# Side-chain swaps in a minibinder against a Rhodopseudomonas SDR family oxidoreductase

Target oxidoreductase sequence: MSGIFRDSVILITGGAAGIGRATGELLAQQGGRINILDLAADNVPAGWTAYQGSVTDDAAIASAVGDIVAREGRIDILVNNAGVSFYGSIEDGTMDDWSRVIDVNLISVARVSRLVLPHLRKSSHPAIVNIASCLAQTGLARRALYSATKGGVEALTRAMAADLVSEGIRVNCVNPGTVDTDFVRGLAAQTGRDVSEFAARQATGHMVSPDEVAHAIAYLARPGARSTIGSVLTVEAGFGQLHR

Starting 94-residue minibinder: SSGRSFREQLEHIAAVLLTEAEEHFGAGPENQPIYAKEILQVLQDNPELREEFKRLVDQVIENPGLLNDPAYQKALRAFARRVAEEIERQRRRR

A model of the two together, with the target as the first chain:
Amino acid sequence: MSGIFRDSVILITGGAAGIGRATGELLAQQGGRINILDLAADNVPAGWTAYQGSVTDDAAIASAVGDIVAREGRIDILVNNAGVSFYGSIEDGTMDDWSRVIDVNLISVARVSRLVLPHLRKSSHPAIVNIASCLAQTGLARRALYSATKGGVEALTRAMAADLVSEGIRVNCVNPGTVDTDFVRGLAAQTGRDVSEFAARQATGHMVSPDEVAHAIAYLARPGARSTIGSVLTVEAGFGQLHR
Amino acid sequence: SSGRSFREQLEHIAAVLLTEAEEHFGAGPENQPIYAKEILQVLQDNPELREEFKRLVDQVIENPGLLNDPAYQKALRAFARRVAEEIERQRRRR
Repeated sequence: MSGIFRDSVILITGGAAGIGRATGELLAQQGGRINILDLAADNVPAGWTAYQGSVTDDAAIASAVGDIVAREGRIDILVNNAGVSFYGSIEDGTMDDWSRVIDVNLISVARVSRLVLPHLRKSSHPAIVNIASCLAQTGLARRALYSATKGGVEALTRAMAADLVSEGIRVNCVNPGTVDTDFVRGLAAQTGRDVSEFAARQATGHMVSPDEVAHAIAYLARPGARSTIGSVLTVEAGFGQLHR
Repeated sequence: SSGRSFREQLEHIAAVLLTEAEEHFGAGPENQPIYAKEILQVLQDNPELREEFKRLVDQVIENPGLLNDPAYQKALRAFARRVAEEIERQRRRR
């Protein structure tokens, strides 16, 4: 195996699909040894090691981390990607919904990181990449709970980076974009109605793909990014950062 | 009436379609651009689903309060699940 991530031992939460899967594929192509923790872990590329379990389950995390370390001796890179969506305003959702979504999207970053951290300290190039969202910085209606959790992940990233920089452990996050008005305009077109009110919000005119996010994660994770610490890398096609 | 009412209602329906796809395929909201394209393709390719979509949209345009009605929400989620199932079926034909 050759490449930027040659022999790097990588753990990706939520790695079975979407951005997590795209990240695993990209890092594997560049020599990485991919381990995932996912609720749906039974359909992964050959050569990966998959652990079925929830990021809210301490025993599942401990078992996966223990097995990785027994096989590989270390963990070099942690990608905290697992998350769930929630659609609703501040008045929506039960308090149990709020607790569940916060637990998965925010508290579980701490759960996984705490168990992985002793093994990251053994790496020559330790890195943590957290997945937040453009909604950590940009308000979009009916995203109150989700946005709160991702704002929390962004803030947690900076605090973790500050705590760990003296140990040479880099902590950064990626803020992926969301769908733009092109989808809503397309739905309106299916009804035969006038679509002129649905202007595109993304400056590039294109939706962000999991592959583009995977490239951002790879940059933040790679050994050569020695001075990229506590950073927020936005991959949103200009959605929240540009005036238009 | 307000043009924002139609837009806001359709944004809500869009969110339900995307969320059900996320749940069906076990993936987070970062994958919405993929599902958005696939949802539009399903509606283009499947006249029965497209006509049901039109009916669901027309209902909330005529009565905006339906977005908060439990029976409508259940019908909308059931529709969204059928769209996700059709996405899966189309993927398997490739």

The site centres on a hydrophobic target helix carrying Phe183, Val184 and Leu187, with Arg193, Phe198 and loop residue Tyr87 also in contact. The binder engages it through its first three helices and a loop.

All structures and outcomes here are computed, so rankings reflect predictions about the interface rather than measured binding. Each round is compared with the baseline, the best design so far, which changes only when a variant ranks better. Residues belong to the binder unless identified as the target's.

## Round 1

L17R + L43E ranks worse. In the baseline, Leu17 rests against target Leu187 and Leu43 against target Gln190; the variant cannot be placed reliably. Charges probably suit these packing positions poorly, though neither swap is tested alone.

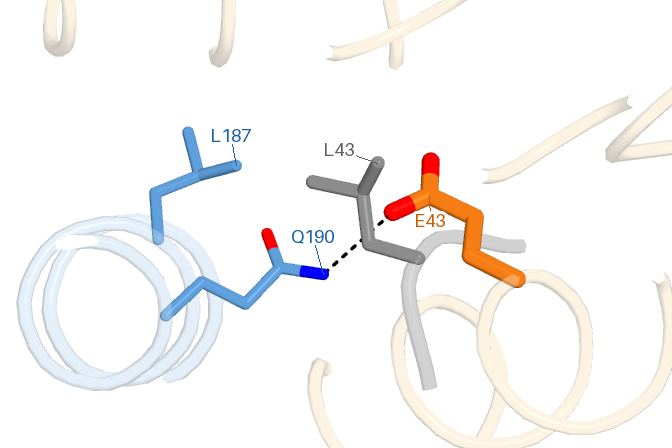
L43E near target Leu187 and Gln190, with the old side chain gray, the new one orange and target residues blue. The close-ups each come from a single predicted structure, whose polar contacts are dashed; the description keeps to bonds found in a majority of the models.

## Round 2

L17Q + E22N is predicted to be harmful. It alters the leucine touching target Leu187 and the glutamate hydrogen-bonded to target Ser85, and no dependable pose emerges. This second setback with a polar residue at 17 suggests a hydrophobic preference there.

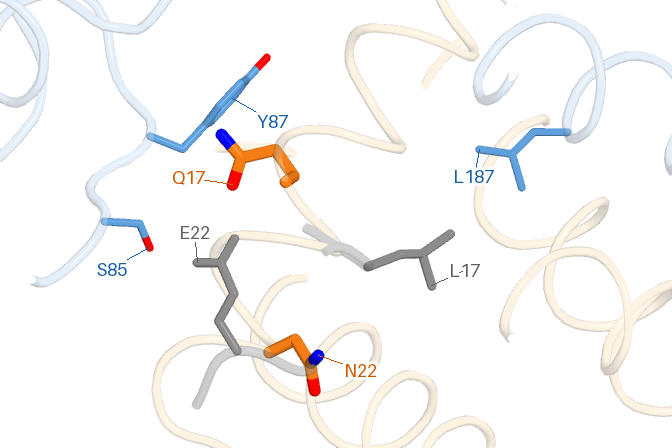
L17Q + E22N overlaid on the baseline pose, with target Ser85, Tyr87 and Leu187.

## Round 3

P29I + N31K is predicted to be tolerated, without gain. In a shifted pose, Ile29 makes a backbone hydrogen bond with target Gly83 and Lys31 a salt bridge with target Asp38. Lost contacts, including those with target Met207 and Pro210, may offset these additions.

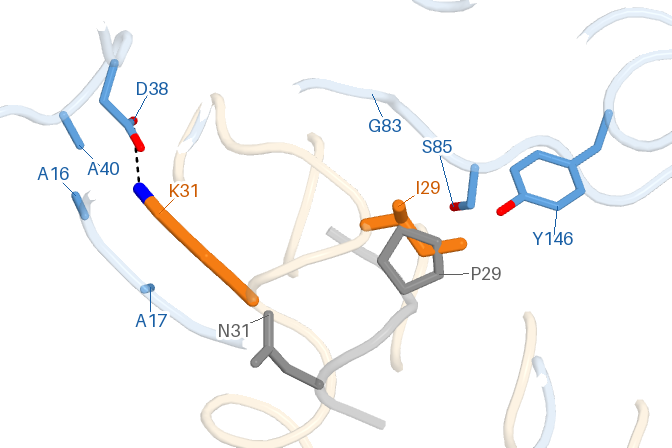
P29I + N31K with target Ala17, Asp38, Gly83 and Tyr146.

## Round 4

E8G + E30Q ranks about the same. Position 8 has no stable target contact before or after. Gln30 stays against target Ile19, adds a backbone hydrogen bond to it and reaches target Asn81, but the extra contacts bring no evident advantage.

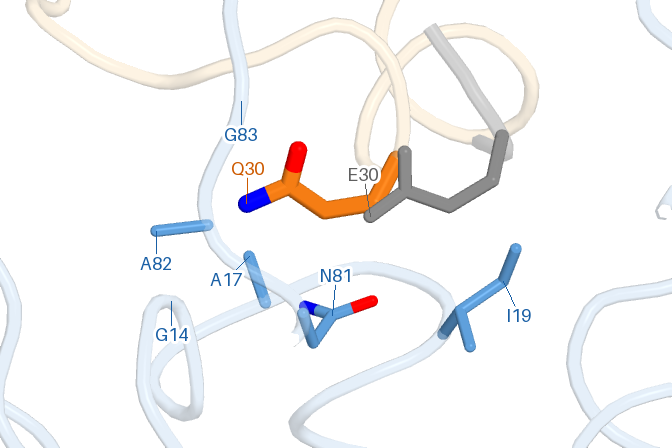
E30Q beside target Ile19 and Asn81.

## Round 5

With R7Y + V16I, predicted affinity rises, and both swaps enter the baseline. Arg7 lay near the like-charged target Arg201. The binder now shifts, and Tyr7 nestles among target Thr178, Asp180, Val184 and Met207, hydrogen-bonding to the target backbone at Val179 and Thr181. A ring with a polar tip plausibly suits this mixed surface; Ile16 makes no lasting contact, but its effect is not isolated.

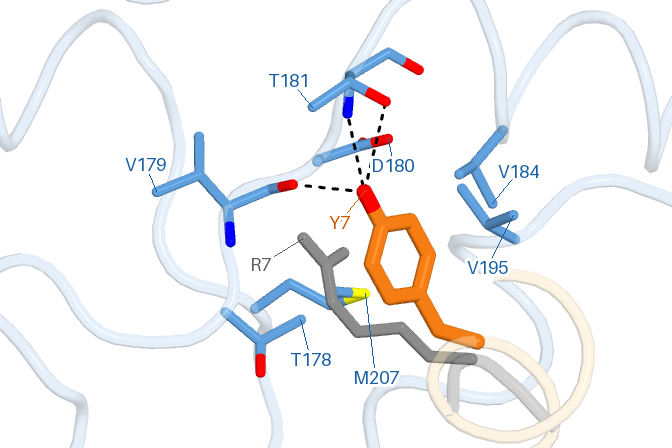
R7Y with target Thr178, Val179, Thr181 and Met207, the old binder overlaid on the new pose.

## Round 6

Y7E + Y35L is predicted to be damaging. No reliable complex emerges. Glutamate probably cannot reproduce the ring packing of Tyr7 and may repel target Asp180. Tyr35 had no steady target contact, although it could matter to the fold.

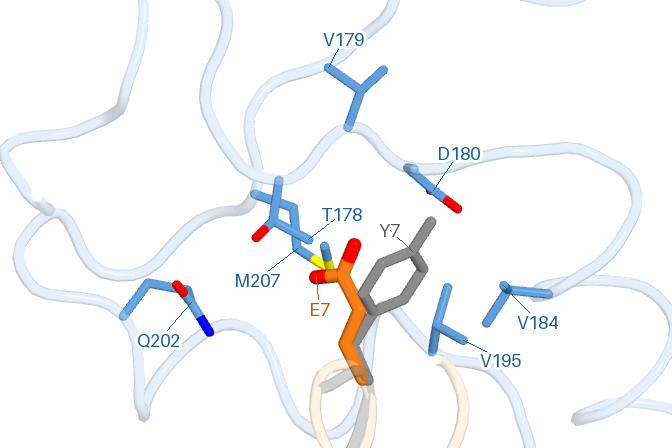
Y7E overlaid on the baseline pose, near target Thr178, Asp180 and Val184.

## Round 7

I39V + I61V ranks worse. Ile39 contacted target Phe183 and Ile61 target Arg193, whereas the variant's placement is uncertain. Each swap removes just one carbon, suggesting that reach matters in at least one position.

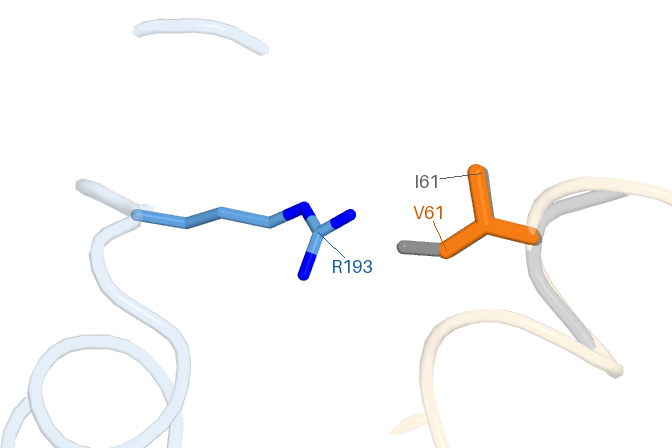
I61V overlaid on the baseline pose, beside target Arg193.

## Round 8

G28A + E30R + P33K ranks far worse. In the current baseline, Glu30 forms a salt bridge with target Arg100, so reversing its charge probably brings repulsion. Replacing glycine and proline may also distort the turn into helix 2, but there is no trustworthy pose to check.

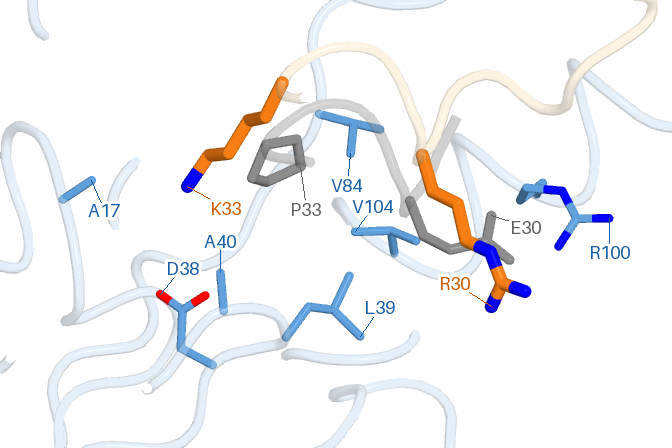
E30R + P33K near target Ala40 and Arg100.

## Round 9

With E11R + L18F, predicted affinity falls. Glu11 only grazed target Arg143, Thr178 and Val184, while Leu18 sat against target Phe183. The variant has no convincing placement; charge repulsion at 11 or crowding at 18 could be responsible.

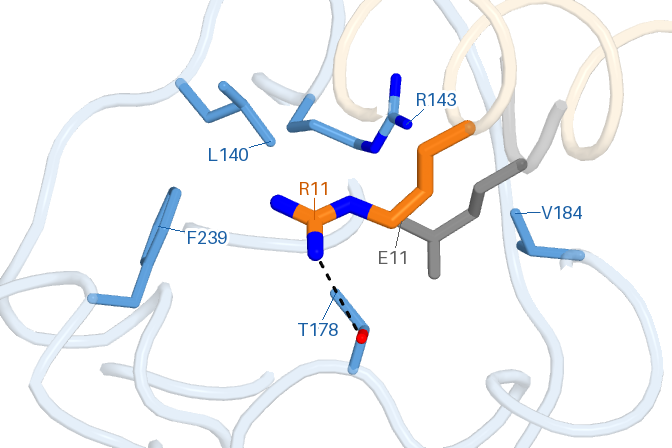
E11R near target Arg143, Thr178 and Val184.

## Round 10

E22D + E23Q ranks far better and becomes the baseline. Neither glutamate held a steady target contact in the preceding baseline. Now Asp22 forms a salt bridge with target Arg100, and Gln23 hydrogen-bonds to target Asp97, while Ile16 and Thr19 gain contacts with target Tyr87 and Phe86, respectively. An acid beside a neutral amide appears to suit this mixed-charge patch, even though Asp22 also lies near target Asp97.

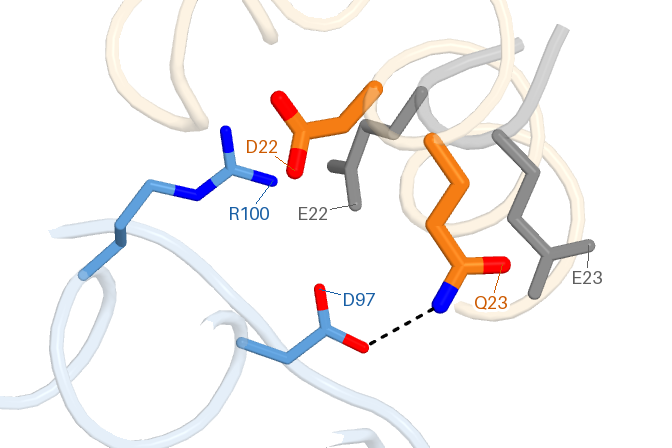
E22D + E23Q with target Asp97 and Arg100.

## Round 11

I34M + L40H is predicted to be harmful. Position 34 loses a marginal contact with target Ala40. His40 keeps leucine's contacts with target Phe183, Gly186 and Leu187 and adds a hydrogen bond to the target backbone, which may not repay the cost of burying a polar ring.

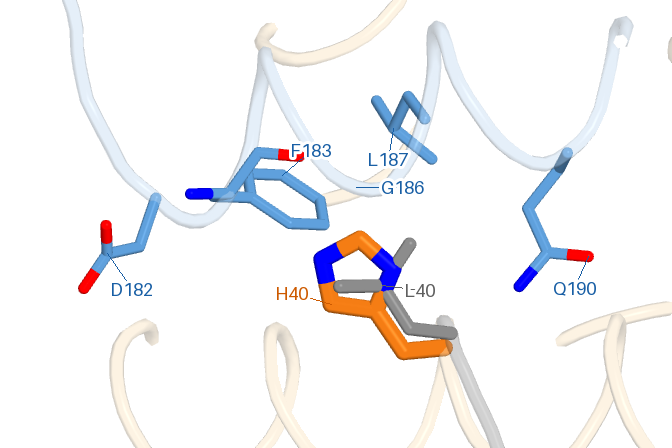
L40H against target Phe183, Gly186 and Leu187.

## Round 12

I61W + N68W is predicted to be harmless, but is not carried forward. Trp61 extends beyond target Arg193 to Glu197, Phe198 and Arg201, while Trp68 trades a hydrogen bond with target Arg142 for packing. Hydrogen bonds to target Asp97 and Ser54 disappear elsewhere, perhaps cancelling any gain.

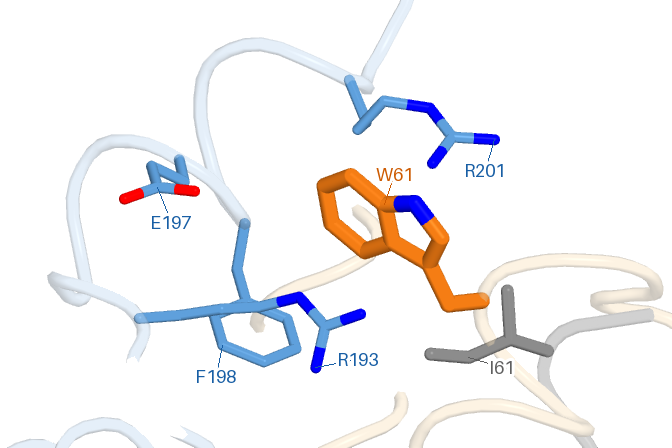
I61W with target Arg193, Glu197, Phe198 and Arg201.

## Round 13

K54D + D58N is predicted to be severely damaging. Lys54 lay against target Thr191, and Asp58 paired with target Arg193; the variant has no credible pose. Shortening the first side chain and neutralizing the second probably loosens helix 3 from the target.

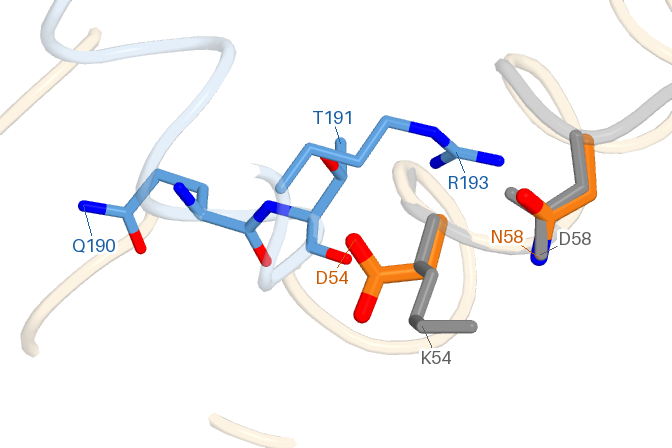
K54D + D58N overlaid on the baseline pose, with target Thr191 and Arg193.

## Round 14

With F6M + I61Q, predicted affinity falls sharply. Both new residues still reach target Arg193, but position 6 loses target Phe198. The pose shifts, and Tyr7 loses its contacts with target Thr178, Val179 and Met207, which may explain the size of the drop.

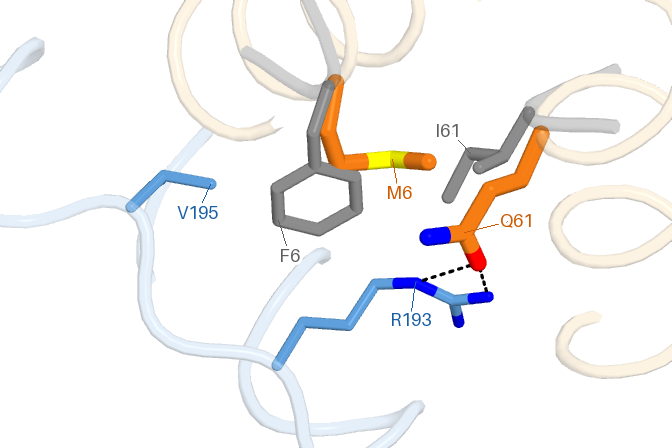
F6M + I61Q near target Arg193 and Val195, the old binder overlaid on the new pose.

## Round 15

A14L + L67F ranks worse. Leu14 keeps target Phe183 and adds target Leu187, while position 67 remains peripheral. However, Leu10 and Leu17 lose target Val184 and Leu187, respectively, suggesting that bulk at 14 displaces its neighbours.

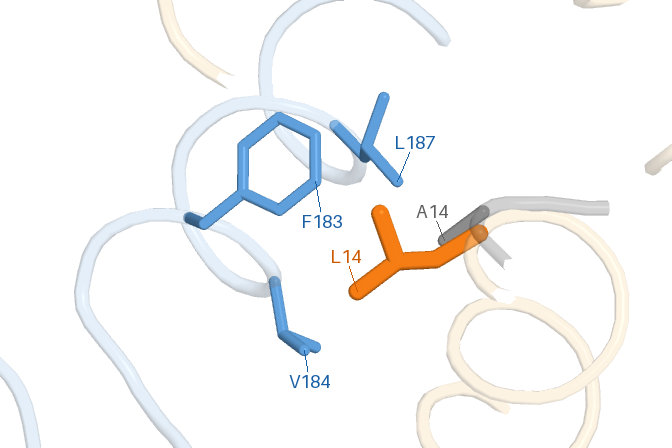
A14L facing target Phe183, Val184 and Leu187.

## Round 16

H12E + K37R + R50K is predicted to be advantageous, and all three swaps are kept. Glu12 adds a hydrogen bond to target Tyr87, Arg37 only brushes the target, and Lys50 retains the contact with target Gln190. Unchanged Arg77 now meets target Tyr87 and forms a salt bridge with target Asp92. The benefit plausibly arises around this target loop, though no single swap can be credited.

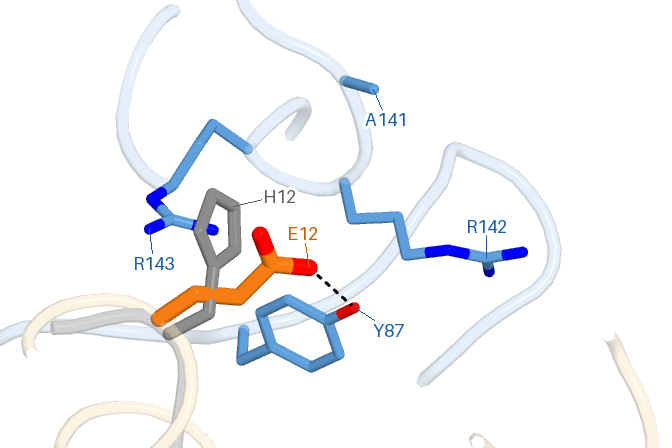
H12E with target Tyr87, Arg142 and Arg143.

## Round 17

F6I + A15L ranks better and becomes the baseline. Ile6 keeps target Phe198 and exchanges target Ala188 and Arg193 for Glu197. Leu15 spans target Tyr87 and Arg143, where alanine reached only the tyrosine, so it may fill spare room. The two contributions are not separated.

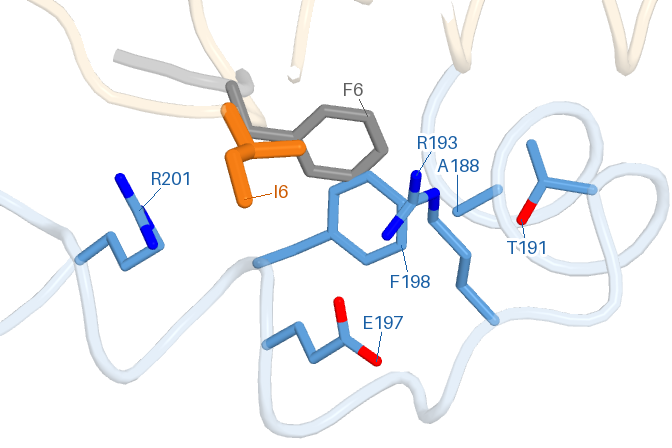
F6I near target Arg193, Glu197 and Phe198.

## Round 18

K50E + R77Y ranks far worse. Glu50 scarcely reaches target Gln190, and Tyr77 retains target Tyr87 but loses the salt bridge to target Asp92. The binder shifts and Tyr7 loses several loop contacts, suggesting that the two charge changes disturb the wider interface.

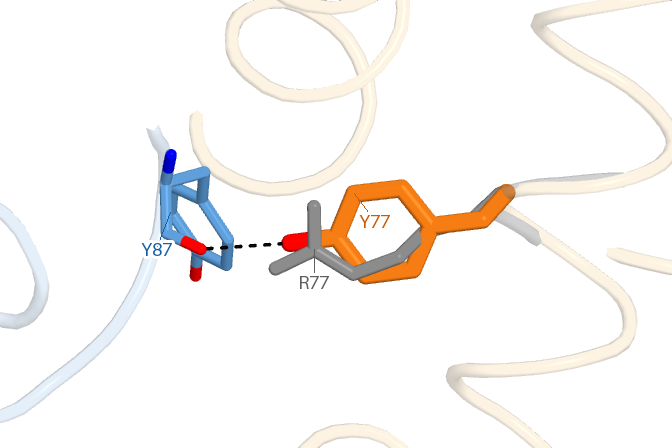
R77Y beside target Tyr87, the old binder overlaid on the new pose.

## Final design

The best design comes from round 17 and ranks far better than the start. It carries F6I + R7Y + H12E + A15L + V16I + E22D + E23Q + K37R + R50K, and its interface is predicted with confidence.

Final sequence: SSGRSIYEQLEEIALILLTEADQHFGAGPENQPIYAREILQVLQDNPELKEEFKRLVDQVIENPGLLNDPAYQKALRAFARRVAEEIERQRRRR

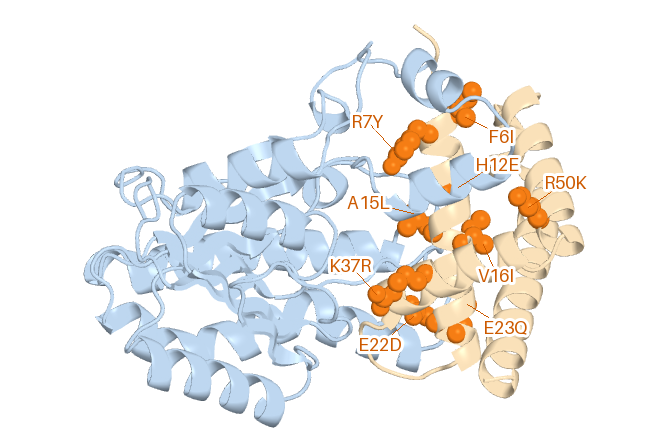
The final complex, with the target pale blue, the binder pale orange and side chains that differ from the start as orange spheres.

## What the target wants from a binder

The predictions favor a nonpolar face over target Phe183, Val184 and Leu187, built from Leu10, Leu17, Leu18, Ile39, Leu40 and Phe53, with a small residue at 14. They also favor tyrosine at 7 against the target's Thr178–Thr181 loop, a hydrophobic residue at 6 that reaches target Phe198, and aliphatic residues at 15 and 16 beside target Tyr87.

Around this core, the preferred designs match polar partners: Glu12 with target Tyr87 and Arg142, Asp22 with target Arg100, Gln23 with target Asp97, Asp58 with target Arg193, and Arg77 with target Asp92.

Because swaps come in groups, rules for single positions remain inferences. The predictions argue against polar residues at 17 or 40, extra bulk at 14 or 18, charge reversals at 11, 30, 50 or 54, and removing the salt bridges at 58 or 77. Added contacts appear to help only when the main anchors stay seated.